# Minibinder variants against a DUF2808 domain-containing protein

The target is a DUF2808 domain-containing protein from Synechococcales.

Target sequence: MGRTLLLLTAVLWSGHSYAQTAFLDKREFSAKGGLVKVKLGVSHSRQGAVELTVRLKGAGKDDQTPGSILTESVSIVPRAFKIPPNKFRKVLISFEPKVTTRTPYFACVVYQPPVERMDRDGRAGGSMLLATESCSRFWVMP

Starting binder sequence: MKYRAYEDDNYYYLDVSKGDQFLRLRAEKTSDPGGYRNYAKQIGITVDEDDEDAQIEKLAEKAAKLIQ

Here is the predicted structure of the unmutated complex.
């Protein structure tokens, strides 16, 4: 418990530039056509180009938190890409929701830091190993 | 703003929700016991709260500023 607080404190204090943006300009969609297309904007302010991955998620137990990754009948173009800082990348998410009520979904952007291993010399390489997932909620009407 | 701090065998997590935005921070646990306590002390980070729940709330407020 105490290590959780110290670890997160050090990272947040030093890591203002490590968040990525998952931007939606439209949050209400209709499932009447069967196929829903969501335009997601992605950017970051990290030092240097980083690889980002996009996921579509349903909601968890409440409407404010993401749940499981959705993969069936989901197209994400591009799904993974390397992007320099302060550049904006457009991603198209297409899927076929089967909804009977107004249903929340999350468009998520994930940064996974490179894995560094302590091998022969016992040295750890690389920067602080903090993965981040930024999600933006949208709704689908039946 | 809602937050949740939790862990499993390999990671510490902090989830923060605000409006339509959600952020998850995940940090890999290290094998260096005490290292982050010593590091925080060395760089002068002072936590004003003795209550762990209040400290997590402060961290979540800082993390919420990364949402947008």
């Amino acid at each position: 418990m105490g290590r959780t607080l110290l670890l997160l404190t050090a990272v947040l204090w030093s890591g203002h530039s490590y968040a990525q943006t998952a931007f939606l300009d439209k949050r209400e969609f209709s499932a009447k056509g069967g196929l829903v297309k969501v335009k997601l904007g992605v950017s970051h302010s990290r030092q240097g180009a980083v690889e980002l991955t996009v996921r579509l998620k349903g909601a968890g137990k409440d409407d404010q938190t993401p749940g499981s990754i959705l993969t069936e009948s989901v197209s994400i173009v591009p799904r993974a890409f390397k992007i320099p800082p302060n550049k904006f990348r457009k991603v198209l998410i297409s899927f076929e929701p089967k909804v009977t009520t107004r249903t929340p979904y999350f468009a998520c952007v994930v940064y996974q830091p490179p894995v560094e291993r302590m091998d022969r010399d016992g040295r750890a390489g690389g920067s602080m190993l903090l993965a981040t997932e930024s999600c933006s909620r949208f709704w689908v009407m039946p | 703003m809602k937050y949740r701090a939790y862990e499993d065998d390999n990671y510490y997590y902090l989830d923060v929700s605000k409006g339509d935005q959600f952020l998850r921070l995940r940090a890999e646990k290290t094998s260096d016991p005490g290292g982050y306590r010593n590091y925080a002390k060395q760089i002068g980070i002072t936590v004003d709260e003795d209550d762990e729940d209040a400290q997590i709330e402060k961290l979540a407020e800082k993390a919420a500023k990364l949402i947008q």

All structures and outcomes here are computed predictions, and none has been measured in an assay.

Variant 1. The replacements are A27V, D32S and P33D. Binder Ala27, in the third strand, rests against target Leu7, while the binder's loop residues Asp32 and Pro33 have no stable partner. Binding-wise, the variant is predicted to be unchanged, so the starting design remains the incumbent, the best design so far. Val27 keeps the Leu7 contact, Asp33 forms a salt bridge with target Arg3, and Ser32 stays free. An exposed ion pair competes with water, which may be why it adds little.

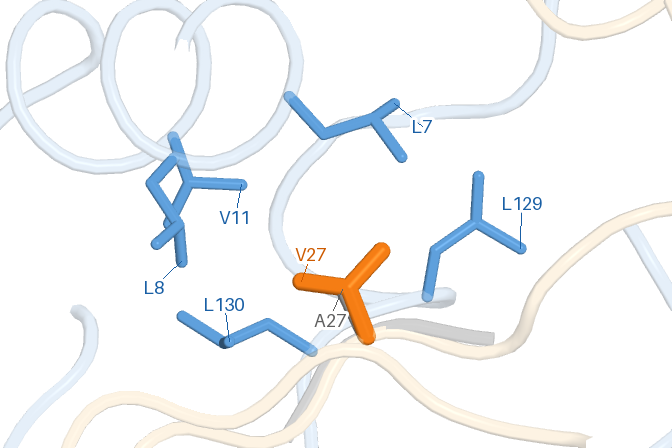
A27V near target Leu7, Leu8, Val11, Leu129 and Leu130, with the old side chain in gray, the new one in orange and target residues in blue. Dashes in these pictures mark polar contacts in a single prediction; the description keeps to bonds found in a majority of the models.

Variant 2. This variant combines K2N, L59V and A63V. Binder Lys2 forms a salt bridge with target Asp62. In the binder's second helix, Leu59 lies against target Leu5, Leu8, Thr9 and Leu12, and Ala63 grazes Leu12. Versus the incumbent, the variant is predicted to bind equally well, and it is set aside. The binder repositions, Val59 has no lasting contact, and Asn2 and Val63 only brush target Gln64 and Tyr18, respectively. New contacts from binder Leu23 to target Ser134 and binder Leu66 to target Tyr18 may offset the losses.

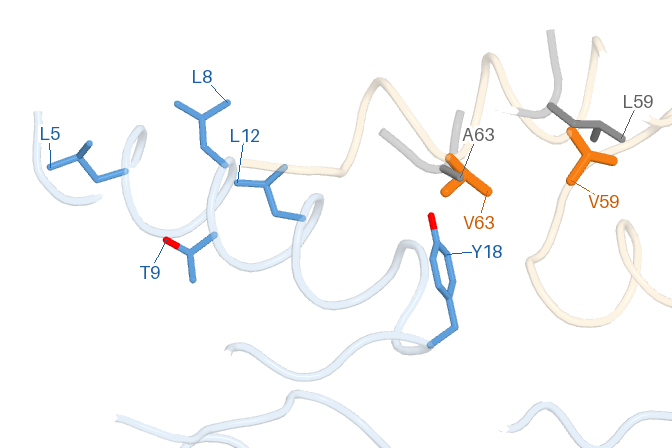
L59V and A63V with target Leu5, Leu8, Thr9, Leu12 and Tyr18.

Variant 3. The replacements are R24N and E52K. Binder Arg24, in the third strand, makes a backbone hydrogen bond with target Glu133 and sits near the like charge of target Lys57. Binder Glu52, in the second helix, touches target Met1. The variant is predicted to show weaker binding than the incumbent, and it is dropped. In a shifted arrangement, Asn24 keeps the backbone bond and Lys52 loses Met1. Removing the repulsion with Lys57 is not enough, perhaps because a positive side chain suits neighboring Glu133, though either replacement could be responsible.

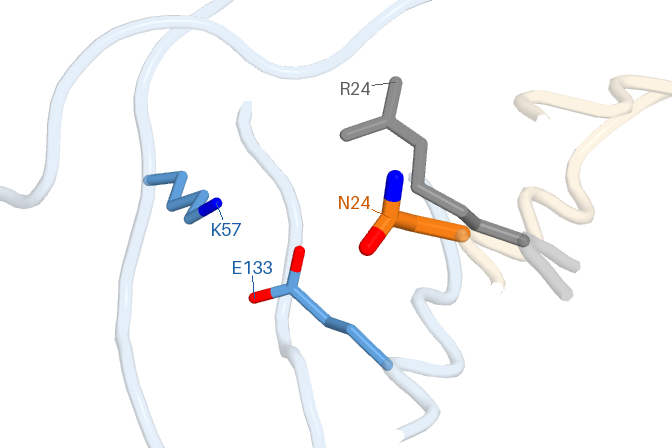
R24N with target Lys57 and Glu133.

Variant 4. Y12F is paired with T30S. Binder Tyr12, in the second strand, lies against target Arg3, Thr4 and Leu7, and binder Thr30 is in a loop without a stable partner. Binding-wise, the modelled variant is unchanged, and the incumbent stays. Phe12 touches the same residues and Ser30 remains free, suggesting that the tyrosine hydroxyl contributes little.

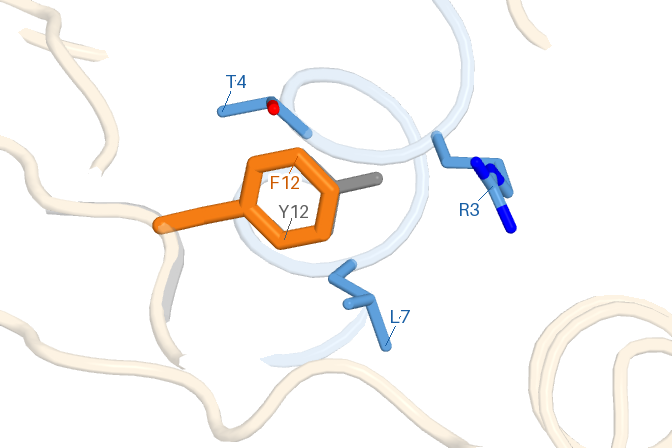
Y12F with target Arg3, Thr4 and Leu7.

Variant 5. The replacements are S17A, E28P and A63L. Binder Ser17, in the second strand, grazes target Gln64. Binder Glu28, in the third strand, and Ala63 make only slight contact with target Leu7 and Leu12, respectively. Versus the incumbent, the variant is predicted to bind better, and it becomes the new incumbent. The binder resettles with Ala17 against Gln64 and Pro28 against target Leu129, while Leu63 has no stable partner. Binder Gln21 loses its hydrogen bond to target Ser136, and binder Leu66 leaves target Ala19. Firmer packing by small nonpolar side chains plausibly outweighs these losses, but no single replacement can be credited.

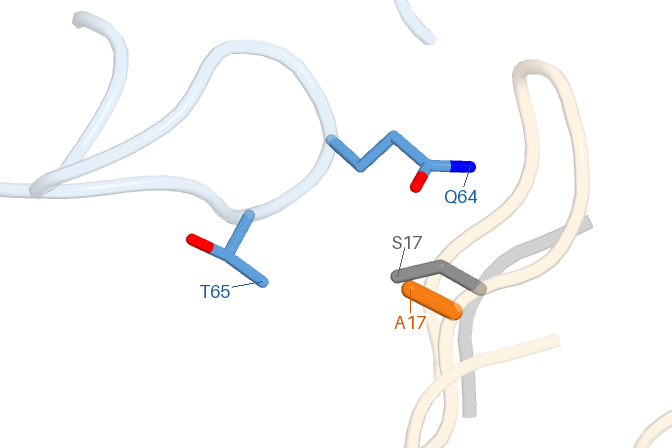
S17A with target Gln64 and Thr65.

Variant 6. K18M is combined with L23I. Binder Lys18, in the second strand, brushes target Gln64, and binder Leu23, in the third, skims target Thr132, Glu133 and Ser134. The variant is expected to show binding on par with the incumbent, and it is not kept. With the binder somewhat displaced, Met18 still only brushes Gln64, Ile23 meets target Ala19, and binder Glu52 regains target Met1. These peripheral adjustments appear to matter little.

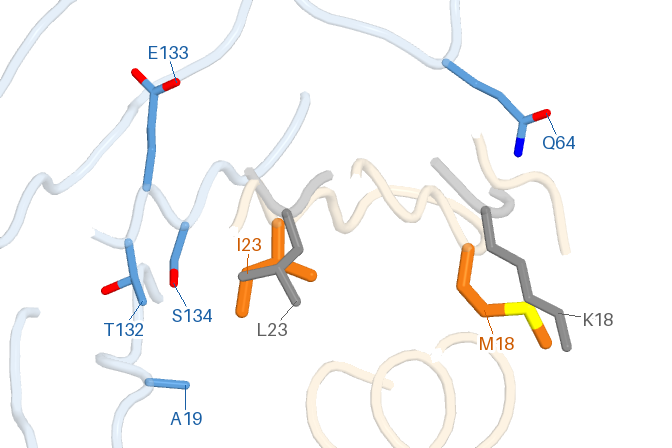
L23I and K18M with target Ala19, Gln64, Thr132, Glu133 and Ser134.

Variant 7. The replacements are D20E and A27F. Binder Asp20, in the loop before the third strand, forms salt bridges with target Arg27 and Arg137 and a backbone hydrogen bond with Arg137. Binder Ala27 now grazes target Leu129 and Leu130. Binding-wise, the variant is expected to be unchanged, and the incumbent stands. The binder moves, and Glu20 keeps both bonds to Arg137 but touches Arg27 without a salt bridge. Phe27 settles against Leu130, and binder Leu23 and Ile67 reach target Tyr18. Added hydrophobic contact may balance the lost ion pair.

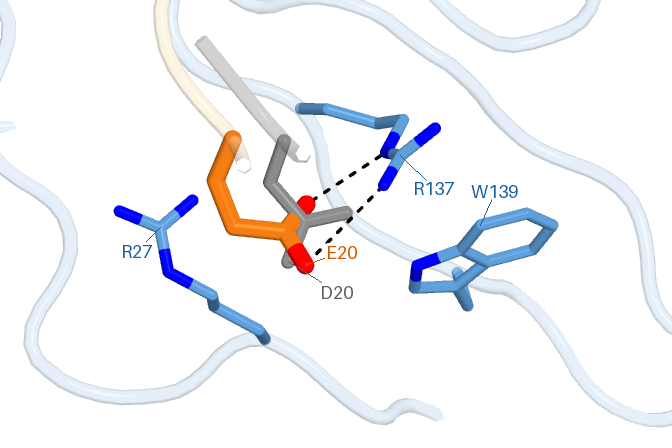
D20E with target Arg27, Arg137 and Trp139.

Variant 8. R24D, L25F and R26Y alter consecutive residues of the third strand. Binder Arg24 and Arg26 make backbone hydrogen bonds with target Glu133 and Ala131, respectively, and binder Leu25 nestles against target Leu130 and Thr132. Versus the incumbent, the variant is predicted to bind far worse, and it is dropped. The binder shifts but the backbone bonds survive. Phe25 additionally reaches target Tyr18, and Tyr26 hydrogen-bonds to target Gln112. Asp24, however, puts a negative charge beside Glu133. That repulsion is a plausible cause, and variant 3 also declined on losing the positive charge here, although the new rings could disturb the fit as well.

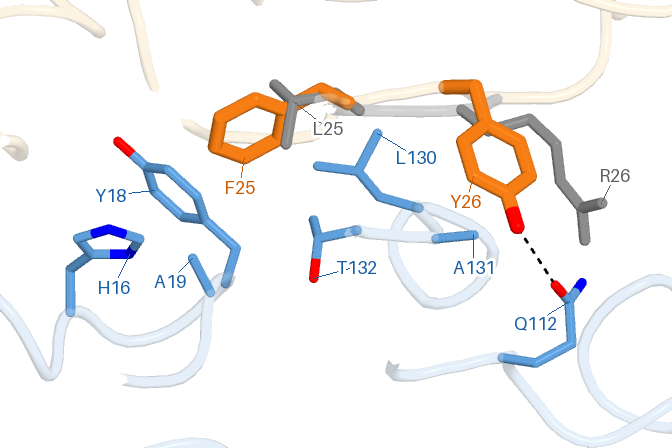
R26Y and L25F with target His16, Tyr18, Ala19, Gln112, Leu130, Ala131 and Thr132.

Variant 9. The replacements are F22E, L23I and P28E, all in the third strand. Binder Phe22 lies against target Thr65, Pro66 and Cys135 and makes a backbone hydrogen bond with Cys135. Binder Leu23 skims target Thr132 to Ser134, and binder Pro28 rests on target Leu129. The variant is predicted to show much weaker binding than the incumbent, and it is discarded. In the shifted complex, Glu22 retains Pro66 and the backbone bond, but loses the other packing and approaches the like charge of Glu133. Ile23 and Glu28 make only glancing contacts. Since L23I was tolerated in variant 6, the likelier problem is placing acids against largely nonpolar surfaces.

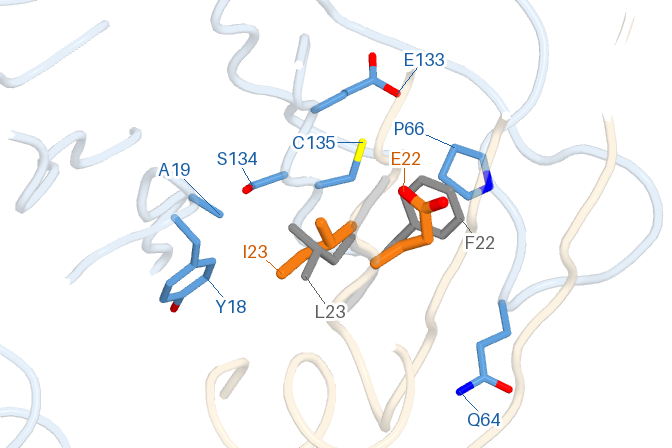
F22E and L23I with target Tyr18, Ala19, Gln64, Pro66, Glu133, Ser134 and Cys135.

Variant 10. Y12R and K18V both fall in the second strand. Binder Tyr12 no longer has a stable partner in the incumbent, and binder Lys18 brushes target Gln64. Binding-wise, the variant is predicted to be improved, and it becomes the incumbent. The binder repositions, yet Arg12 is also unpartnered and Val18 just brushes Gln64. The contacts do not explain the gain.

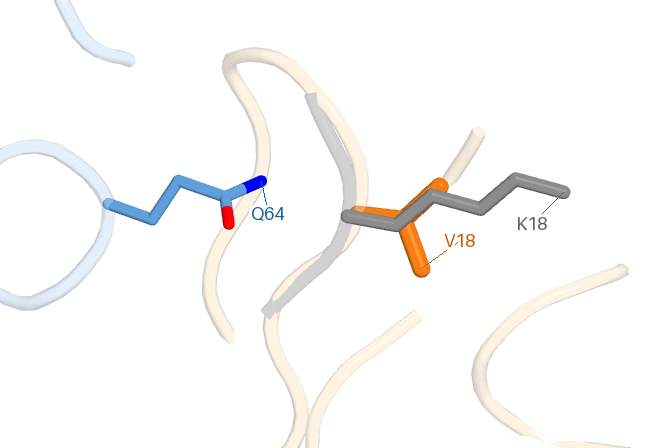
K18V with target Gln64.

Variant 11. Y39M and K41R both fall in the first helix. Binder Tyr39 rests against target Leu130, and binder Lys41 has no lasting contact. Versus the incumbent, the variant is computed to bind better, and both replacements are carried forward. Met39 only grazes Leu130, and Arg41 remains free. A ring is apparently unnecessary at position 39, but the contacts give no reason for the improvement.

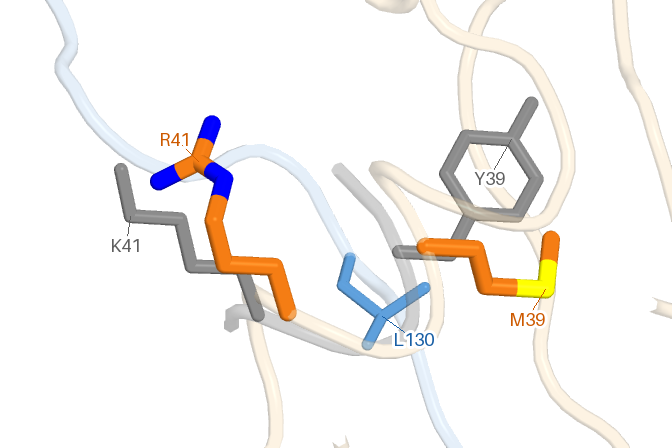
Y39M and K41R with target Leu130.

Variant 12. The replacements are F22L and L23K. Binder Phe22 covers target Thr65, Pro66 and Cys135, and binder Leu23 lightly touches target Thr132 to Ser134. The variant is expected to show weaker binding than the incumbent, and it is dropped. Leu22 keeps Pro66, Cys135 and the backbone bond but loses Thr65. Lys23 hydrogen-bonds to target Ser134 and the backbone of target Gln20, and binder Gln21 bonds to target Ser136. These polar gains seem unable to replace the broad face of the ring, although Lys23 may carry its own cost.

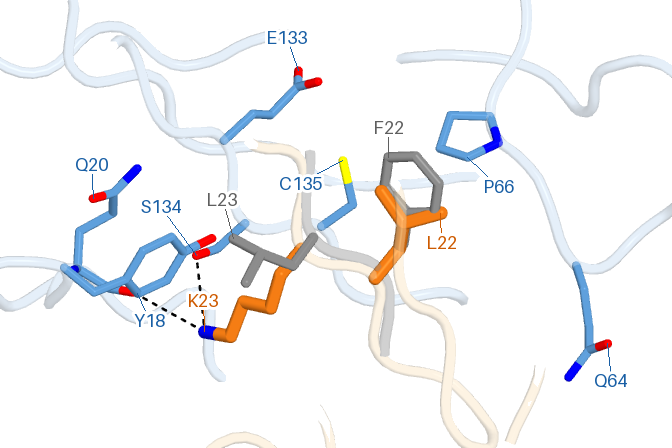
F22L and L23K with target Tyr18, Gln20, Gln64, Pro66, Glu133, Ser134 and Cys135.

Variant 13. Here F22L is paired with M39W. Binder Phe22 again starts against target Thr65, Pro66 and Cys135, and binder Met39 grazes target Leu130. Binding-wise, the variant is predicted to be impaired, and the incumbent stays. Leu22 keeps its backbone bond but packs only against Pro66, while Trp39 presses against Leu130. Binder Lys2 loses its salt bridge with target Asp62, and binder Arg26 loses its packing with target Ala131. F22L is never tested alone, but every variant lacking Phe22 declines, which suggests that leucine underfills this site.

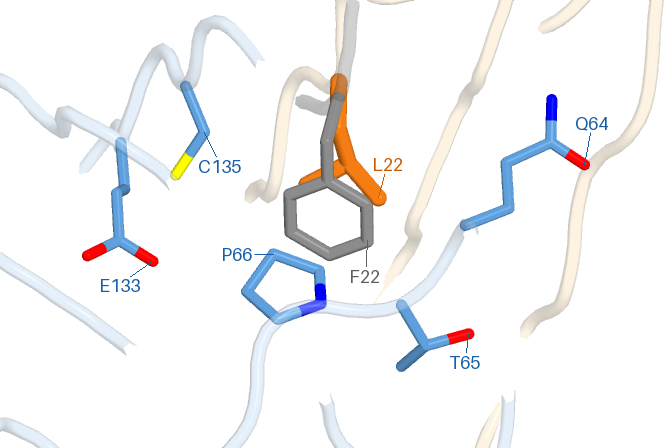
F22L with target Gln64, Thr65, Pro66, Glu133 and Cys135.

Variant 14. V18K restores the original lysine, and D53E alters the second helix. Binder Val18 brushes target Gln64, and binder Asp53 has no stable partner. Versus the incumbent, the variant is expected to bind equally well, and it is not adopted. Lys18 and Glu53 behave like their predecessors, while binder Arg26 loses a hydrogen bond to target Gln112. This hints that valine at position 18 was not essential to the gain in variant 10.

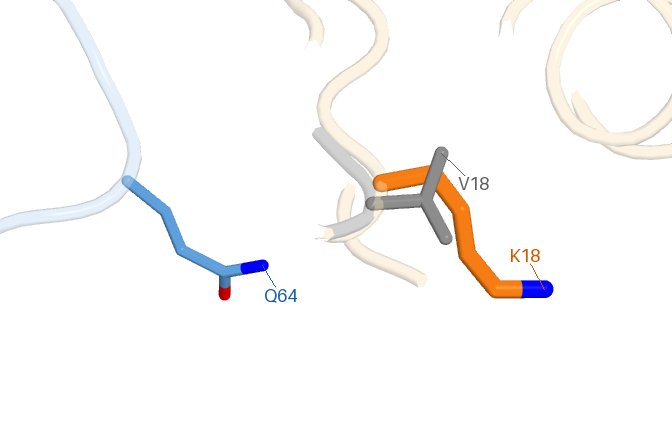
V18K with target Gln64.

Variant 15. The replacements are Q21Y, L23F and I43F. Binder Gln21 lightly touches target Ala22, Arg27, Cys135 and Ser136, and binder Leu23 skims target Thr132 to Ser134. Binder Ile43, in the first helix, rests on target Tyr18. The variant is predicted to show binding on par with the incumbent, which is retained. Tyr21 hydrogen-bonds to Arg27, Phe23 lies against target Ala19 and Thr132 to Ser134, and Phe43 spans Tyr18, Ala19 and Leu130 of the target. Binder Leu25 loses Thr132, so the rings may partly displace existing packing.

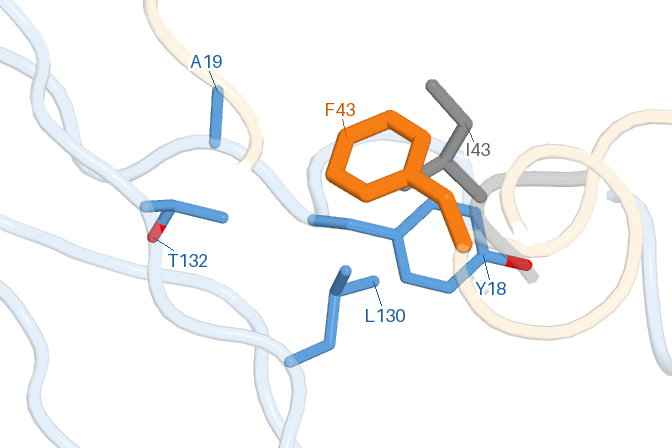
I43F with target Tyr18, Ala19, Leu130 and Thr132.

Variant 16. Q21R is combined with P28N. Binder Gln21 grazes target Ala22, Arg27, Cys135 and Ser136, and binder Pro28 rests on target Leu129. Binding-wise, the modelled variant is unchanged, and the incumbent stays. Arg21 hydrogen-bonds to Ser136 and the backbone of Ala22 but sits near the like charge of Arg27, and Asn28 loses Leu129. The new bonds may offset the repulsion and lost packing.

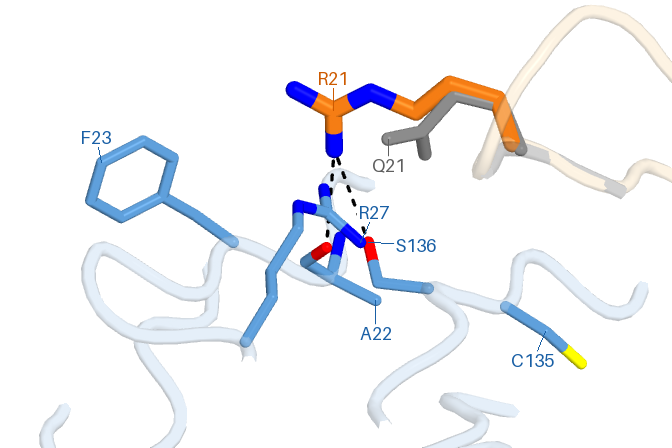
Q21R with target Ala22, Phe23, Arg27, Cys135 and Ser136.

The best design overall is variant 11, which carries Y12R, S17A, K18V, E28P, Y39M, K41R and A63L. It is predicted to bind far better than the starting design, and its interface is modelled with confidence.

Final binder sequence: MKYRAYEDDNYRYLDVAVGDQFLRLRAPKTSDPGGYRNMARQIGITVDEDDEDAQIEKLAEKLAKLIQ

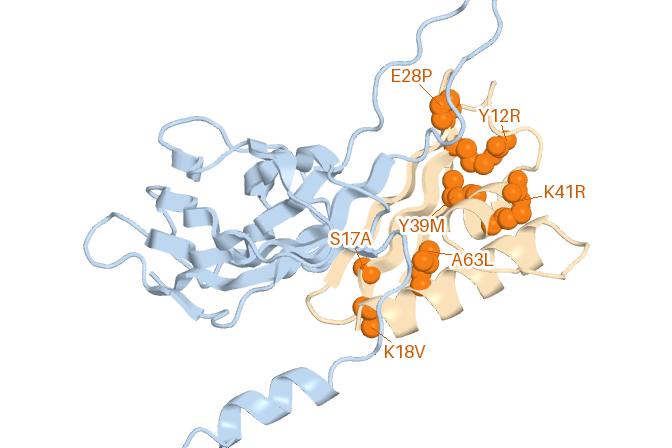
The whole final complex, with the target in pale blue, the binder in pale orange and side chains that differ from the start as orange spheres.

The predictions favor a binder that lays a strand along the target's own, with backbone hydrogen bonds from binder positions 20, 22, 24 and 26 to target Arg137, Cys135, Glu133 and Ala131. Position 20 suits an acid, with aspartate pairing with both target Arg27 and Arg137. Position 22 favors phenylalanine over leucine or glutamate against target Thr65, Pro66 and Cys135. Position 24 favors arginine, which forms a salt bridge with Glu133 in the final model despite nearby target Lys57. Binder Leu25 supplies nonpolar packing against target Leu130 and Thr132, and binder Arg26 hydrogen-bonds to target Gln112.

Around this strand, the best model places binder Ala17 against target Gln64, Pro28 against target Leu129, Gln42 against target Leu130, Ile43 against target Tyr18 and Leu66 against target His16, while binder Lys2 pairs with target Asp62. Binder positions 18, 21, 23 and 27 appear tolerant, and the early contacts with the target's N-terminal leucines appear dispensable. Because replacements always came in groups, these preferences are inferences. The predictions argue most against acids near target Glu133 and against shrinking binder Phe22, and they do not reward extra bulk or hydrogen bonds for their own sake.